The target is Selenoprotein W: MGLQIHVVFCGSCGYKSKFLQLKKSLEVEFPGELEITGEGTQTRSGKFEVVTKDGKVLHSKENGEGFVDNDKLQKIVAWIQAALRK

The starting antibody Fv, with heavy (HC) and light (LC) chains each numbered sequentially: VH: EVQLVESGGGLVQPGGSLRLSCAASGFTINKYFIDWVRQAPGKGLEWVGEITDDGDDGTTHYAESVKGRFTISRDDSKNSLYLQMNSLKTEDTAVYYCARLGDIIKGLEDPEDRKAPWGQGTTVTVSS VL: DIVMTQTPLSLSVTPGQPASISCKSSQSLVDFDGDSSLNWVLQKPGQSPQRLIYEASKRDSGVPDRFSGSGSGTDFTLKISRVEAEDVGVYYCMQEYTGITFGQGTKLEIK

Structure prediction before any mutation:
């Protein structure tokens, strides 16, 4: 059982491709160590929220962090690295 | 100062076409959802469609009454939004507004994300 | 489509008296976060619409505190505690939960 990450994204806004890109980037960096799931809202949510199963928020577009760019990706990667070392 | 300015309205015959423009200033248009709303003479507000903040081309949605006839597009280099209206009908006669509707940013750190500007409107008249 | 029904469609109010406008949606507007995706919009005579209230009860910057929104789910109310001459216009409720839908509008006049 790997580290569980869930992404809530606005499906009706077209954000699925951004979720798939994030998922792929994290799986390349942590092969076999993550379980990444996504939930696309049909409502006009504007969400792109990356959380762990236990509720740790790794990224929040609705709190003003925007989409996951390279700097934000590196921040997520660093957190996962630390979490996996324990 | 955030602003939206519509242009391109006019008189057109039924079955004709018209393209409306919406120019944004004071903010980057592709970072927000932008909507077209219309108001027929003596009537209320009616949503026409929207384009999302997706960075590529944006995802568009339309009211059933205009689906297949109207197309929203965005030119990020001109910070502008367009409404292409085809197969126009007399019931499309209205003042057309572009607007930044609703809040998709819930944080309170940047008050600019909470603004909801409307343009002044541009009038489309569809008449023989 | 979510249908928004406003009552009354017209109000005539003596200056200084309260006014109340009801808006009912055909389905719940409560999002995952527990907020209601319901706005109130005013169009003054000869002007573009402007938002007054968002998330059912939150006033936009510069909106006088005599305006208050309440309600959750499907039933919403806009109240004006003391109507002033500058409050005349047409009030719309607007949902943004899925798509965007306006109510029919409530015309407020001074008698």
């Amino acid at each position: 059982m790997g580290l569980q990450i869930h992404v809530v994204f606005c499906g009706s806004c077209g954000y699925k491709s951004k979720f798939l890109q994030l998922k792929k980037s994290l799986e390349v960096e942590f092969p076999g160590e993550l379980e990444i799931t996504g939930e696309g809202t049909q409502t006009r949510s504007g969400k792109f929220e990356v959380v762990t199963k236990d509720g740790k928020v790794l990224h929040s577009k609705e709190n003003g962090e925007g989409f996951v760019d390279n700097d934000k990706l590196q921040k997520i990667v660093a957190w996962i690295q630390a979490a996996l070392r324990k | 100062e955030v602003q939206l300015v519509e242009s391109g309205g006019g008189l057109v015959q039924p079955g004709g076409s018209l393209r409306l423009s919406c120019a944004a200033s004071g903010f980057t248009i592709n970072k927000y959802f932008i909507d077209w709303v219309r108001q027929a003479p003596g009537k209320g507000l009616e949503w026409v469609g929207e384009i999302t903040d997706d960075g590529d081309d944006g995802t568009t949605h339309y009211a059933e009454s205009v689906k297949g006839r109207f197309t929203i597009s965005r030119d990020d280099s001109k910070n502008s939004l367009y409404l292409q209206m085809n197969s126009l009908k007399t019931e499309d006669t209205a003042v057309y507004y572009c607007a930044r509707l609703g809040d998709i940013i819930k944080g309170l750190e940047d008050p600019e994300d909470r603004k909801a500007p409307w343009g002044q409107g541009t009038t489309v008249t569809v008449s023989s | 489509d979510i249908v928004m029904t406003q009552t009354p469609l017209s109000l005539s109010v003596t200056p200084g008296q309260p006014a109340s406008i009801s808006c009912k949606s055909s389905q719940s507007l409560v999002d995952f976060d527990g907020d209601s995706s319901l706005n109130w919009v005013l169009q003054k005579p000869g002007q573009s619409p402007q938002r007054l209230i968002y998330e059912a009860s939150k006033r936009d910057s510069g909106v006088p505190d005599r305006f208050s929104g309440s309600g959750s789910g499907t039933d919403f109310t806009l109240k004006i505690s003391r109507v002033e001459a500058e409050d005349v216009g047409v009030y719309y409720c607007m949902q943004e939960y899925t798509g965007i839908t306006f109510g029919q509008g409530t015309k407020l006049e001074i008698k």

All structures, and all verdicts on whether an edit strengthens, weakens or preserves binding, are computed rather than measured.

## Round 1: HC 50 and 53

Changing HC glutamate 50 to tyrosine and HC aspartate 53 to asparagine gives a large predicted loss. In the parent, the best design so far, Glu50 forms a salt bridge with target Arg44, while Asp53 pairs with target Lys61 and hydrogen-bonds to target Tyr15. The variant cannot be placed reliably on the target. Removing acids that face basic residues is a plausible cause, though neither edit is isolated. The parent stays.

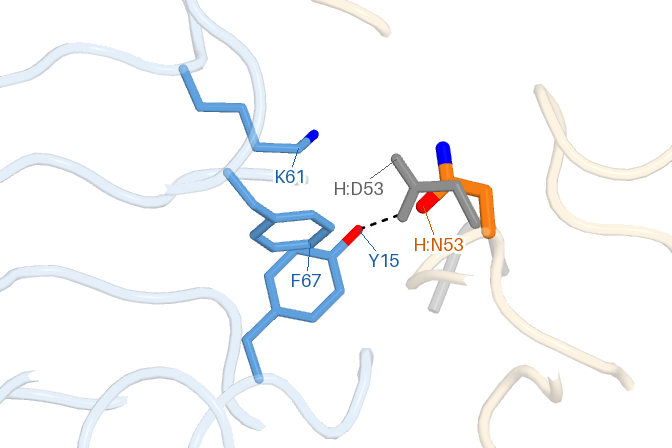
HC aspartate 53 to asparagine near target Tyr15, Lys61 and Phe67, with the old side chain gray, the new one orange and the target's residues blue. Dashes in these pictures mark polar contacts in a single prediction; the text follows the consensus of the predictions, so the two can differ.

## Round 2: HC 53 and 104

With HC aspartate 53 to isoleucine and HC isoleucine 104 to tryptophan, predicted affinity decreases sharply. Isoleucine cannot reproduce the polar bonds of Asp53, and tryptophan adds bulk where Ile104 rests against target Gly46. Either could be responsible, but the modelled complex is too uncertain to show new contacts. Both edits are dropped.

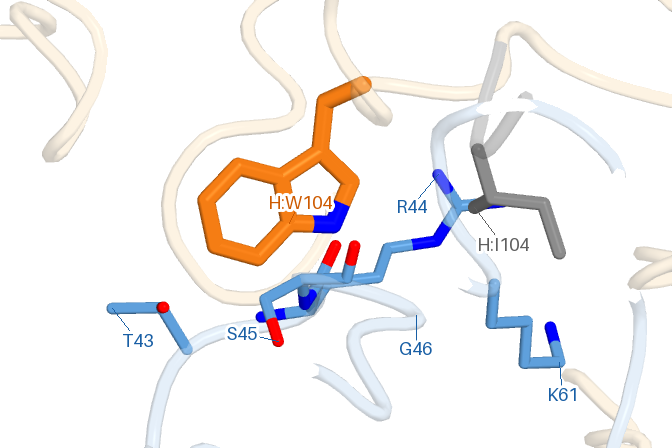
HC isoleucine 104 to tryptophan, overlaid on the parent's pose, near target Arg44, Ser45 and Gly46.

## Round 3: HC 104

HC isoleucine 104 to proline makes the design less likely to bind, by the model. The side chain that meets target Gly46 is replaced, and no dependable binding geometry emerges. Proline restricts the backbone and removes its amide hydrogen, which may distort the CDR-H3 loop here. Ile104 remains.

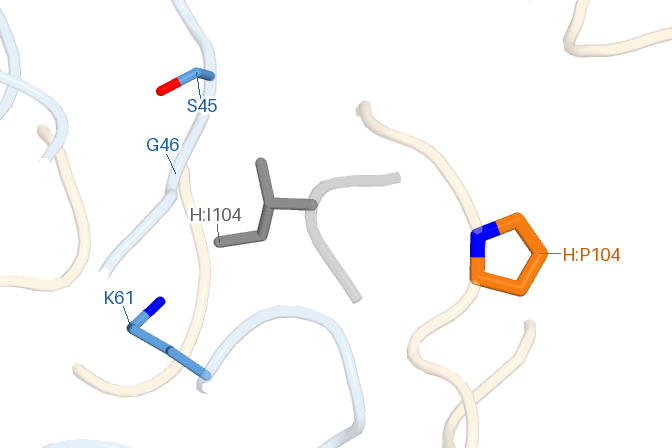
HC isoleucine 104 to proline, overlaid on the parent's pose, near target Ser45, Gly46 and Lys61.

## Round 4: HC 108

HC leucine 108 to serine gives a large predicted gain. Leu108 has no consistent contact with the target, whereas Ser108 forms a backbone-to-backbone hydrogen bond with target Glu62. LC Glu96 also gains packing against target Arg44. Because the new bond uses the main chain, the side chain probably acts indirectly: a small, polar residue may let CDR-H3 settle against the target's loop. This variant becomes the parent.

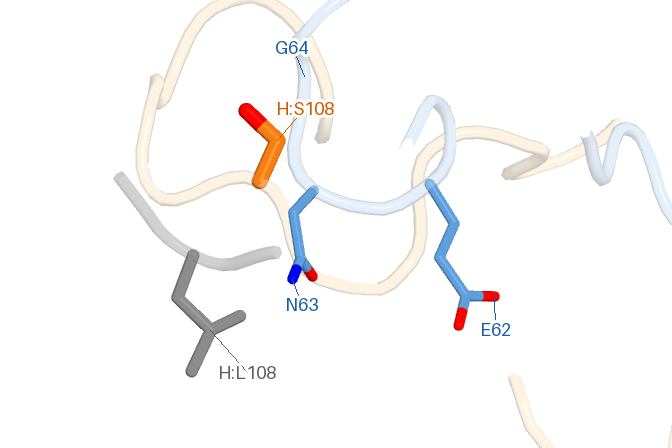
HC leucine 108 to serine, with the old binder overlaid on the new pose, near target Glu62, Asn63 and Gly64.

## Round 5: LC 97

LC tyrosine 97 to phenylalanine is predicted to be harmless. Both rings lie against target Thr43, and both residues share a main-chain hydrogen bond with target Arg44. The hydroxyl therefore seems dispensable, but removing it offers no advantage, so the parent keeps Tyr97.

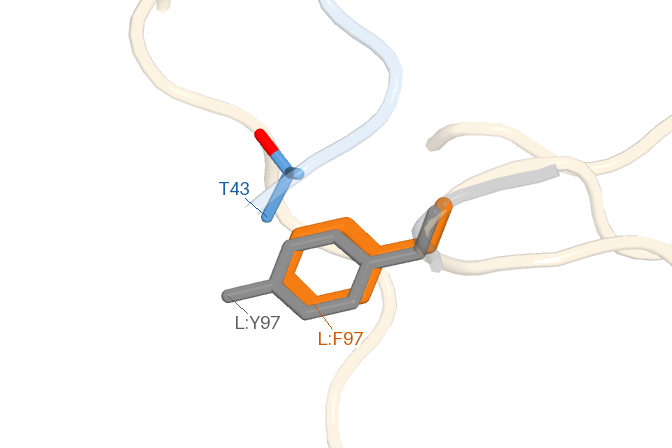
LC tyrosine 97 to phenylalanine beside target Thr43.

## Round 6: HC 108

HC serine 108 to arginine underperforms badly in silico. Arg108 only grazes target Lys61 and Glu62, and the backbone bond to Glu62 disappears. HC Gly107 also loses its bond to Glu62, as does HC Thr52 to target Cys13. A positive charge near a glutamate looks attractive, but the long side chain probably disrupts the close fit of the backbones. Ser108 stays.

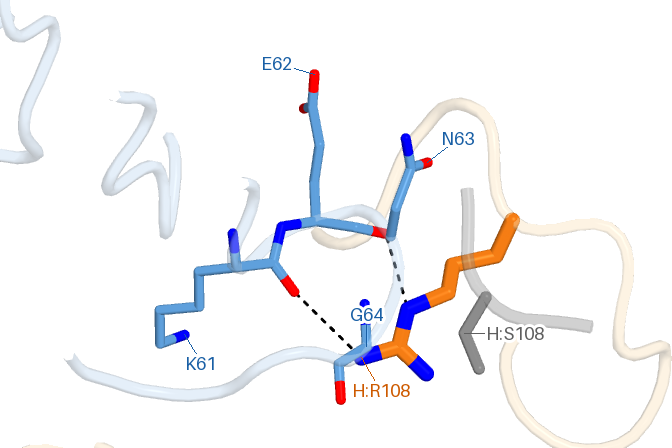
HC serine 108 to arginine near target Lys61, Glu62, Asn63 and Gly64.

## Round 7: HC 103

On changing HC aspartate 103 to proline, predicted affinity increases. Asp103 has no stable partner on the target, while Pro103 packs against target Arg44 and Ser45. The backbones of HC Leu101 and Gly102 gain hydrogen bonds to Arg44, although LC Glu96 loses its packing there. Proline may hold CDR-H3 in a shape that presents those backbone groups to the arginine. Compare position 104, where the same residue is predicted to be harmful. Pro103 is carried forward.

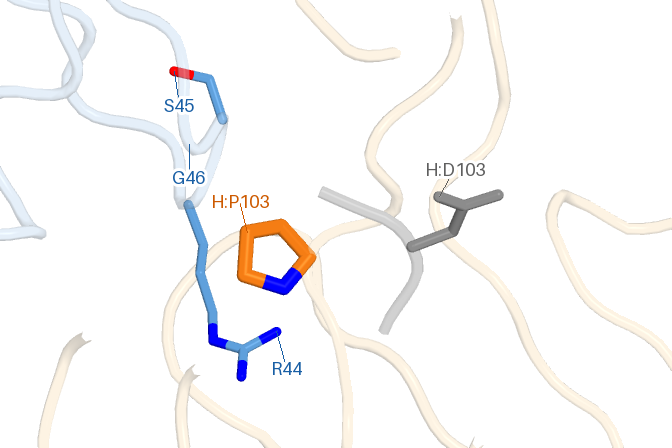
HC aspartate 103 to proline beside target Arg44, Ser45 and Gly46.

## Round 8: HC 107 and LC 96

Together, HC glycine 107 to aspartate and LC glutamate 96 to isoleucine leave predicted affinity about unchanged. Asp107 keeps the backbone bond to target Glu62 and adds packing on target Asn63, but brings its negative charge close to that glutamate. Ile96 exchanges a salt bridge with target Arg44 for a backbone hydrogen bond. Arg44 also loses packing from HC Phe33 and its bond to HC Gly102. Gains and losses may cancel, and the parent stands.

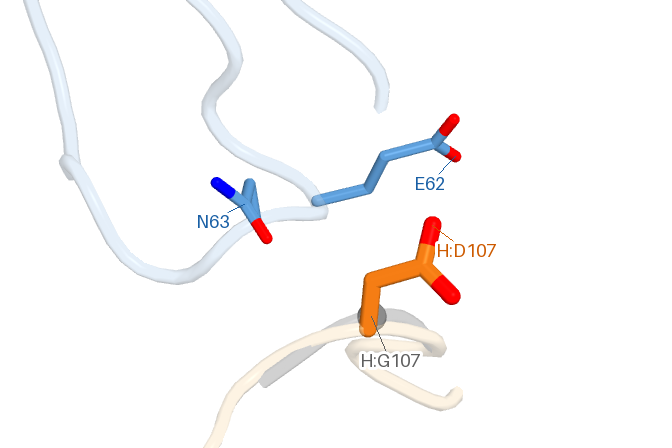
HC glycine 107 to aspartate beside target Glu62 and Asn63.

## Round 9: HC 108

HC serine 108 to alanine is predicted to be harmful. The backbone bond to target Glu62 survives, yet HC Thr59 loses its hydrogen bond and packing with target Cys13, and HC Gly102 loses its bond to target Arg44. Small size alone is apparently insufficient. The serine hydroxyl may support the loop's shape, though the local contacts do not show how. Ser108 is retained.

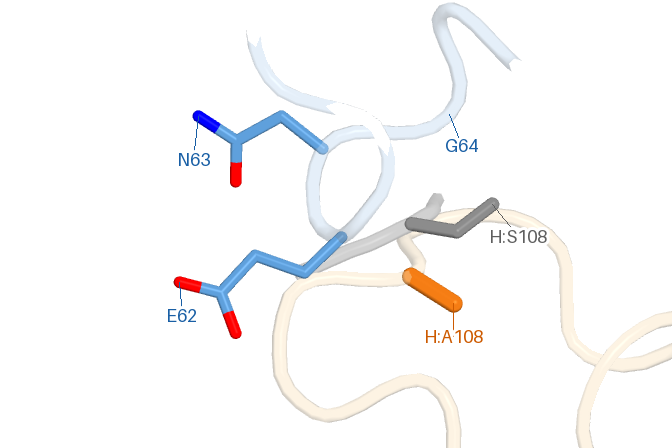
HC serine 108 to alanine near target Glu62, Asn63 and Gly64.

## Round 10: LC 32 and 99

The pair LC phenylalanine 32 to serine and LC glycine 99 to leucine outperforms the parent in silico. Phe32, in CDR-L1, lies against target Val8, Glu39, Thr41 and Lys47, whereas Ser32 merely brushes Lys47. Position 99, in CDR-L3, has only marginal contact with target Arg44 before and after. These contacts do not explain the gain, and neither edit can be credited alone. Both enter the parent.

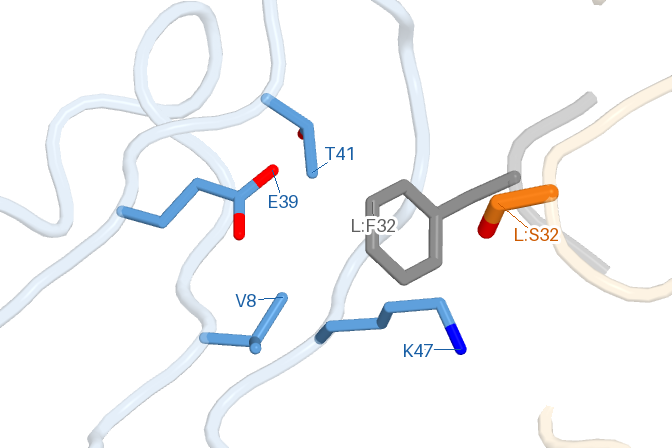
LC phenylalanine 32 to serine near target Val8, Glu39, Thr41 and Lys47.

## Round 11: HC 53 and LC 33

HC aspartate 53 to tyrosine with LC aspartate 33 to glutamine produces a large predicted loss. In the parent, Asp53 engages target Tyr15, Lys61 and Phe67, and Asp33 forms a salt bridge with target Lys47 while lying near the like-charged target Glu62. The variant's placement is unreliable. Losing the charge pairs probably outweighs any relief of repulsion, and both aspartates stay.

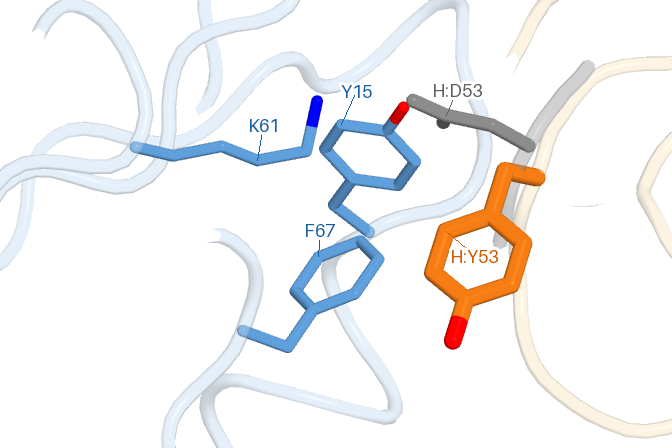
HC aspartate 53 to tyrosine near target Tyr15, Lys61 and Phe67.

## Round 12: HC 54 and 106

After HC aspartate 54 to glutamine and HC lysine 106 to aspartate, predicted affinity decreases. Asp54 packs against target Tyr15, but Gln54 only skims target Lys18 and Phe67. Lys106 rests on target Glu62, which Asp106 hardly reaches. Both sites lose packing, and an acid near Glu62 may be repelled, but the effects cannot be separated. Neither edit is kept.

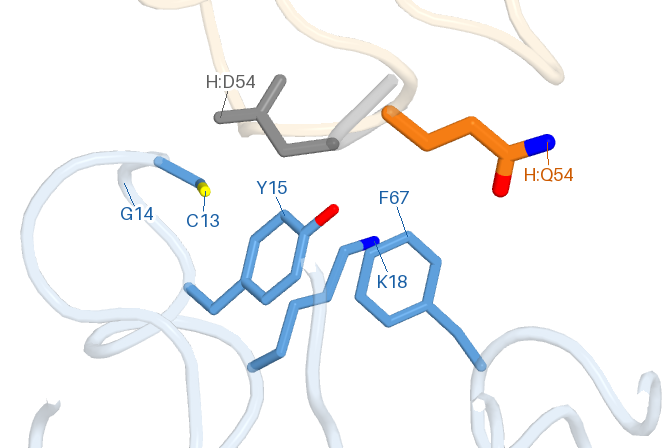
HC aspartate 54 to glutamine near target Tyr15, Lys18 and Phe67.

## Round 13: HC 50 and 55

HC glutamate 50 to tryptophan and HC glycine 55 to tyrosine make the design far less likely to bind, by the model. Trp50 packs against target Arg44 but cannot replace the salt bridge. Gly55 scarcely meets target Lys18, while Tyr55 lies on target Phe67, and HC Asp56 gains a salt bridge with Lys18.

Against these additions, HC Thr52 and Thr59 lose their hydrogen bonds to the backbone of target Cys13, and HC Asp54 loses its packing on target Tyr15. The added bulk may displace CDR-H2, besides costing a charge pair. The parent is unchanged.

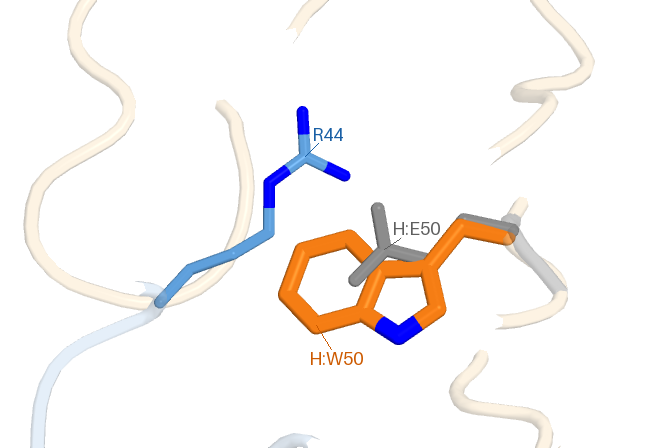
HC glutamate 50 to tryptophan beside target Arg44.

## Round 14: LC 96 and 97

Combining LC glutamate 96 to leucine with LC tyrosine 97 to phenylalanine is roughly neutral in silico. Leu96 gives up the salt bridge and nearly all contact with target Arg44, while Phe97 preserves the tyrosine's contacts. HC Gly102 loses its bond to Arg44, but HC Asp53 gains packing on target Tyr15, as does HC Pro103 on target Gly46. This salt bridge appears replaceable. The parent stays.

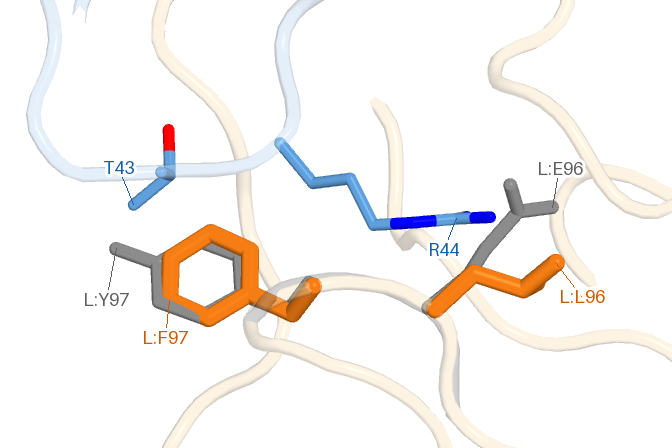
LC tyrosine 97 to phenylalanine and LC glutamate 96 to leucine beside target Thr43 and Arg44.

## Round 15: HC 105

With HC isoleucine 105 to histidine, predicted affinity holds about steady. Either side chain packs against target Glu62, and neighbouring HC Lys106 trades its packing on that residue for a main-chain hydrogen bond. The position seems to accept both an aliphatic group and a polar ring. Ile105 remains.

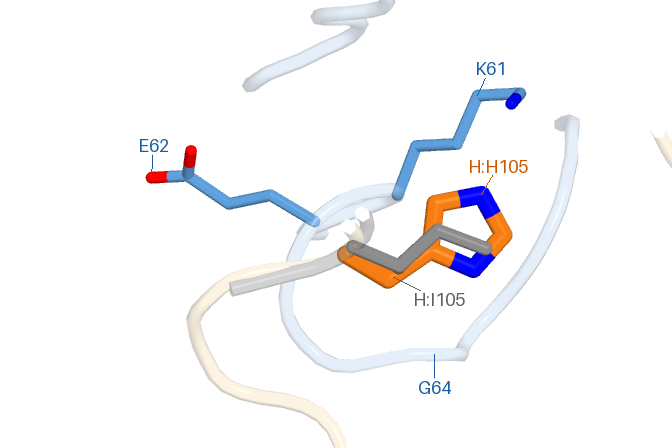
HC isoleucine 105 to histidine near target Lys61, Glu62 and Gly64.

## Round 16: HC 33

HC phenylalanine 33 to tyrosine brings a predicted loss. Phe33, in CDR-H1, contacts both target Cys13 and Arg44. Tyr33 keeps Cys13 and hydrogen-bonds to target Tyr15, but no longer packs against Arg44. HC Pro103 gains packing on target Arg44 and Gly46, evidently without making up the difference. Accommodating the hydroxyl may draw the ring away from the arginine, so a new hydrogen bond need not be a net benefit. Phe33 is kept.

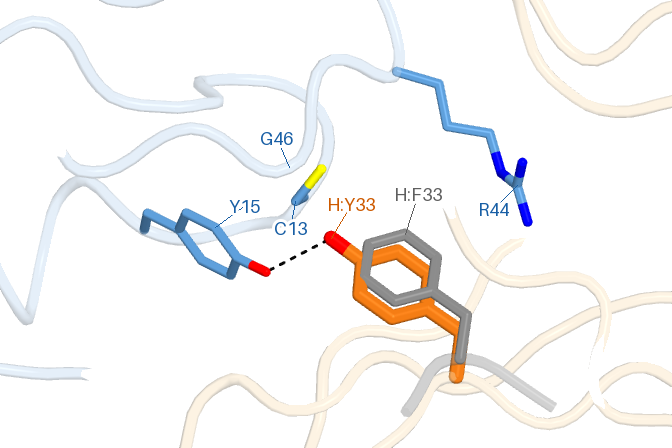
HC phenylalanine 33 to tyrosine near target Cys13, Tyr15, Arg44 and Gly46.

## Round 17: LC 96

On its own, LC glutamate 96 to isoleucine is predicted to be harmless. A backbone hydrogen bond replaces the salt bridge to target Arg44. HC Gly102 loses its bond to that arginine, while HC Pro103 gains packing on it and on target Gly46. This single edit supports the inference from rounds 8 and 14 that the charge at LC 96 is optional. With no clear gain, the parent stands.

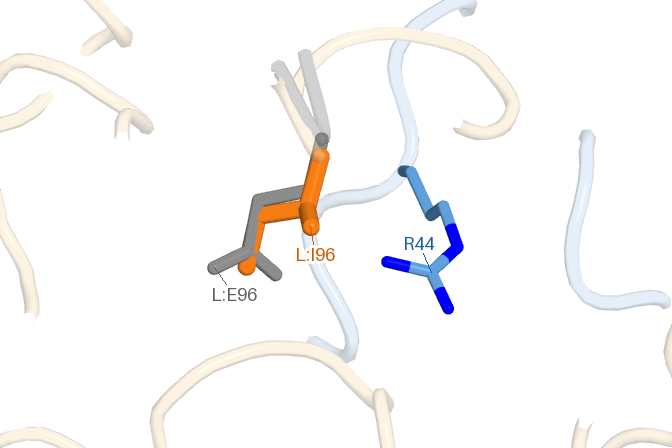
LC glutamate 96 to isoleucine beside target Arg44.

## What the predictions favor

The best design overall is the parent from round 10, which far outperforms the start in silico. It carries HC leucine 108 to serine, HC aspartate 103 to proline, LC phenylalanine 32 to serine and LC glycine 99 to leucine.

Its sequence: VH: EVQLVESGGGLVQPGGSLRLSCAASGFTINKYFIDWVRQAPGKGLEWVGEITDDGDDGTTHYAESVKGRFTISRDDSKNSLYLQMNSLKTEDTAVYYCARLGPIIKGSEDPEDRKAPWGQGTTVTVSS VL: DIVMTQTPLSLSVTPGQPASISCKSSQSLVDSDGDSSLNWVLQKPGQSPQRLIYEASKRDSGVPDRFSGSGSGTDFTLKISRVEAEDVGVYYCMQEYTLITFGQGTKLEIK

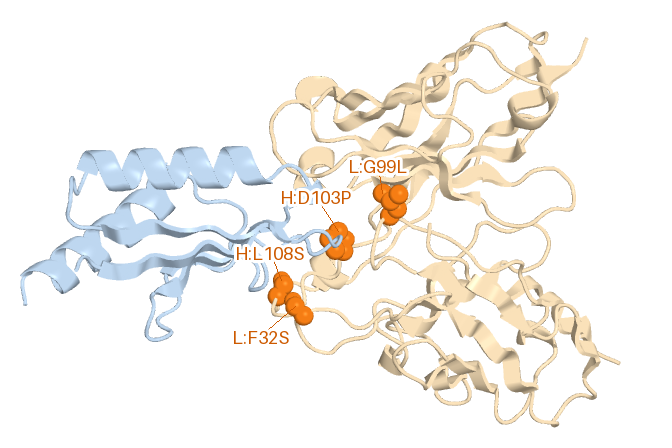
The whole final complex, with the target pale blue, the binder pale orange and side chains that differ from the start as orange spheres.

The confidently modelled interface centers on target Arg44. The predictions favor surrounding it with acids at HC 35 and 50, nonpolar packing from HC Phe33 and LC Ile100, and backbone hydrogen bonds from HC Leu101, HC Gly102 and LC Tyr97. Proline at HC 103 appears to support this arrangement.

Nearby, HC Thr52, Thr59 and His61 supply hydrogen bonds to the target backbone at Ser12 and Cys13. Aspartates at HC 53 and LC 33 meet target Lys61 and Lys47, respectively. Along target Glu62, the predictions favor a close approach by CDR-H3, with small, polar serine at HC 108, even though its own backbone bond is absent from the final model.

There is room for variation at LC 96, at HC 105 and between tyrosine and phenylalanine at LC 97. The predictions disfavor leucine, arginine or alanine at HC 108, proline at HC 104 and tyrosine at HC 33. They also argue against replacing the acids at HC 50 and 53: every such variant shows a large predicted loss, although each carries a second edit.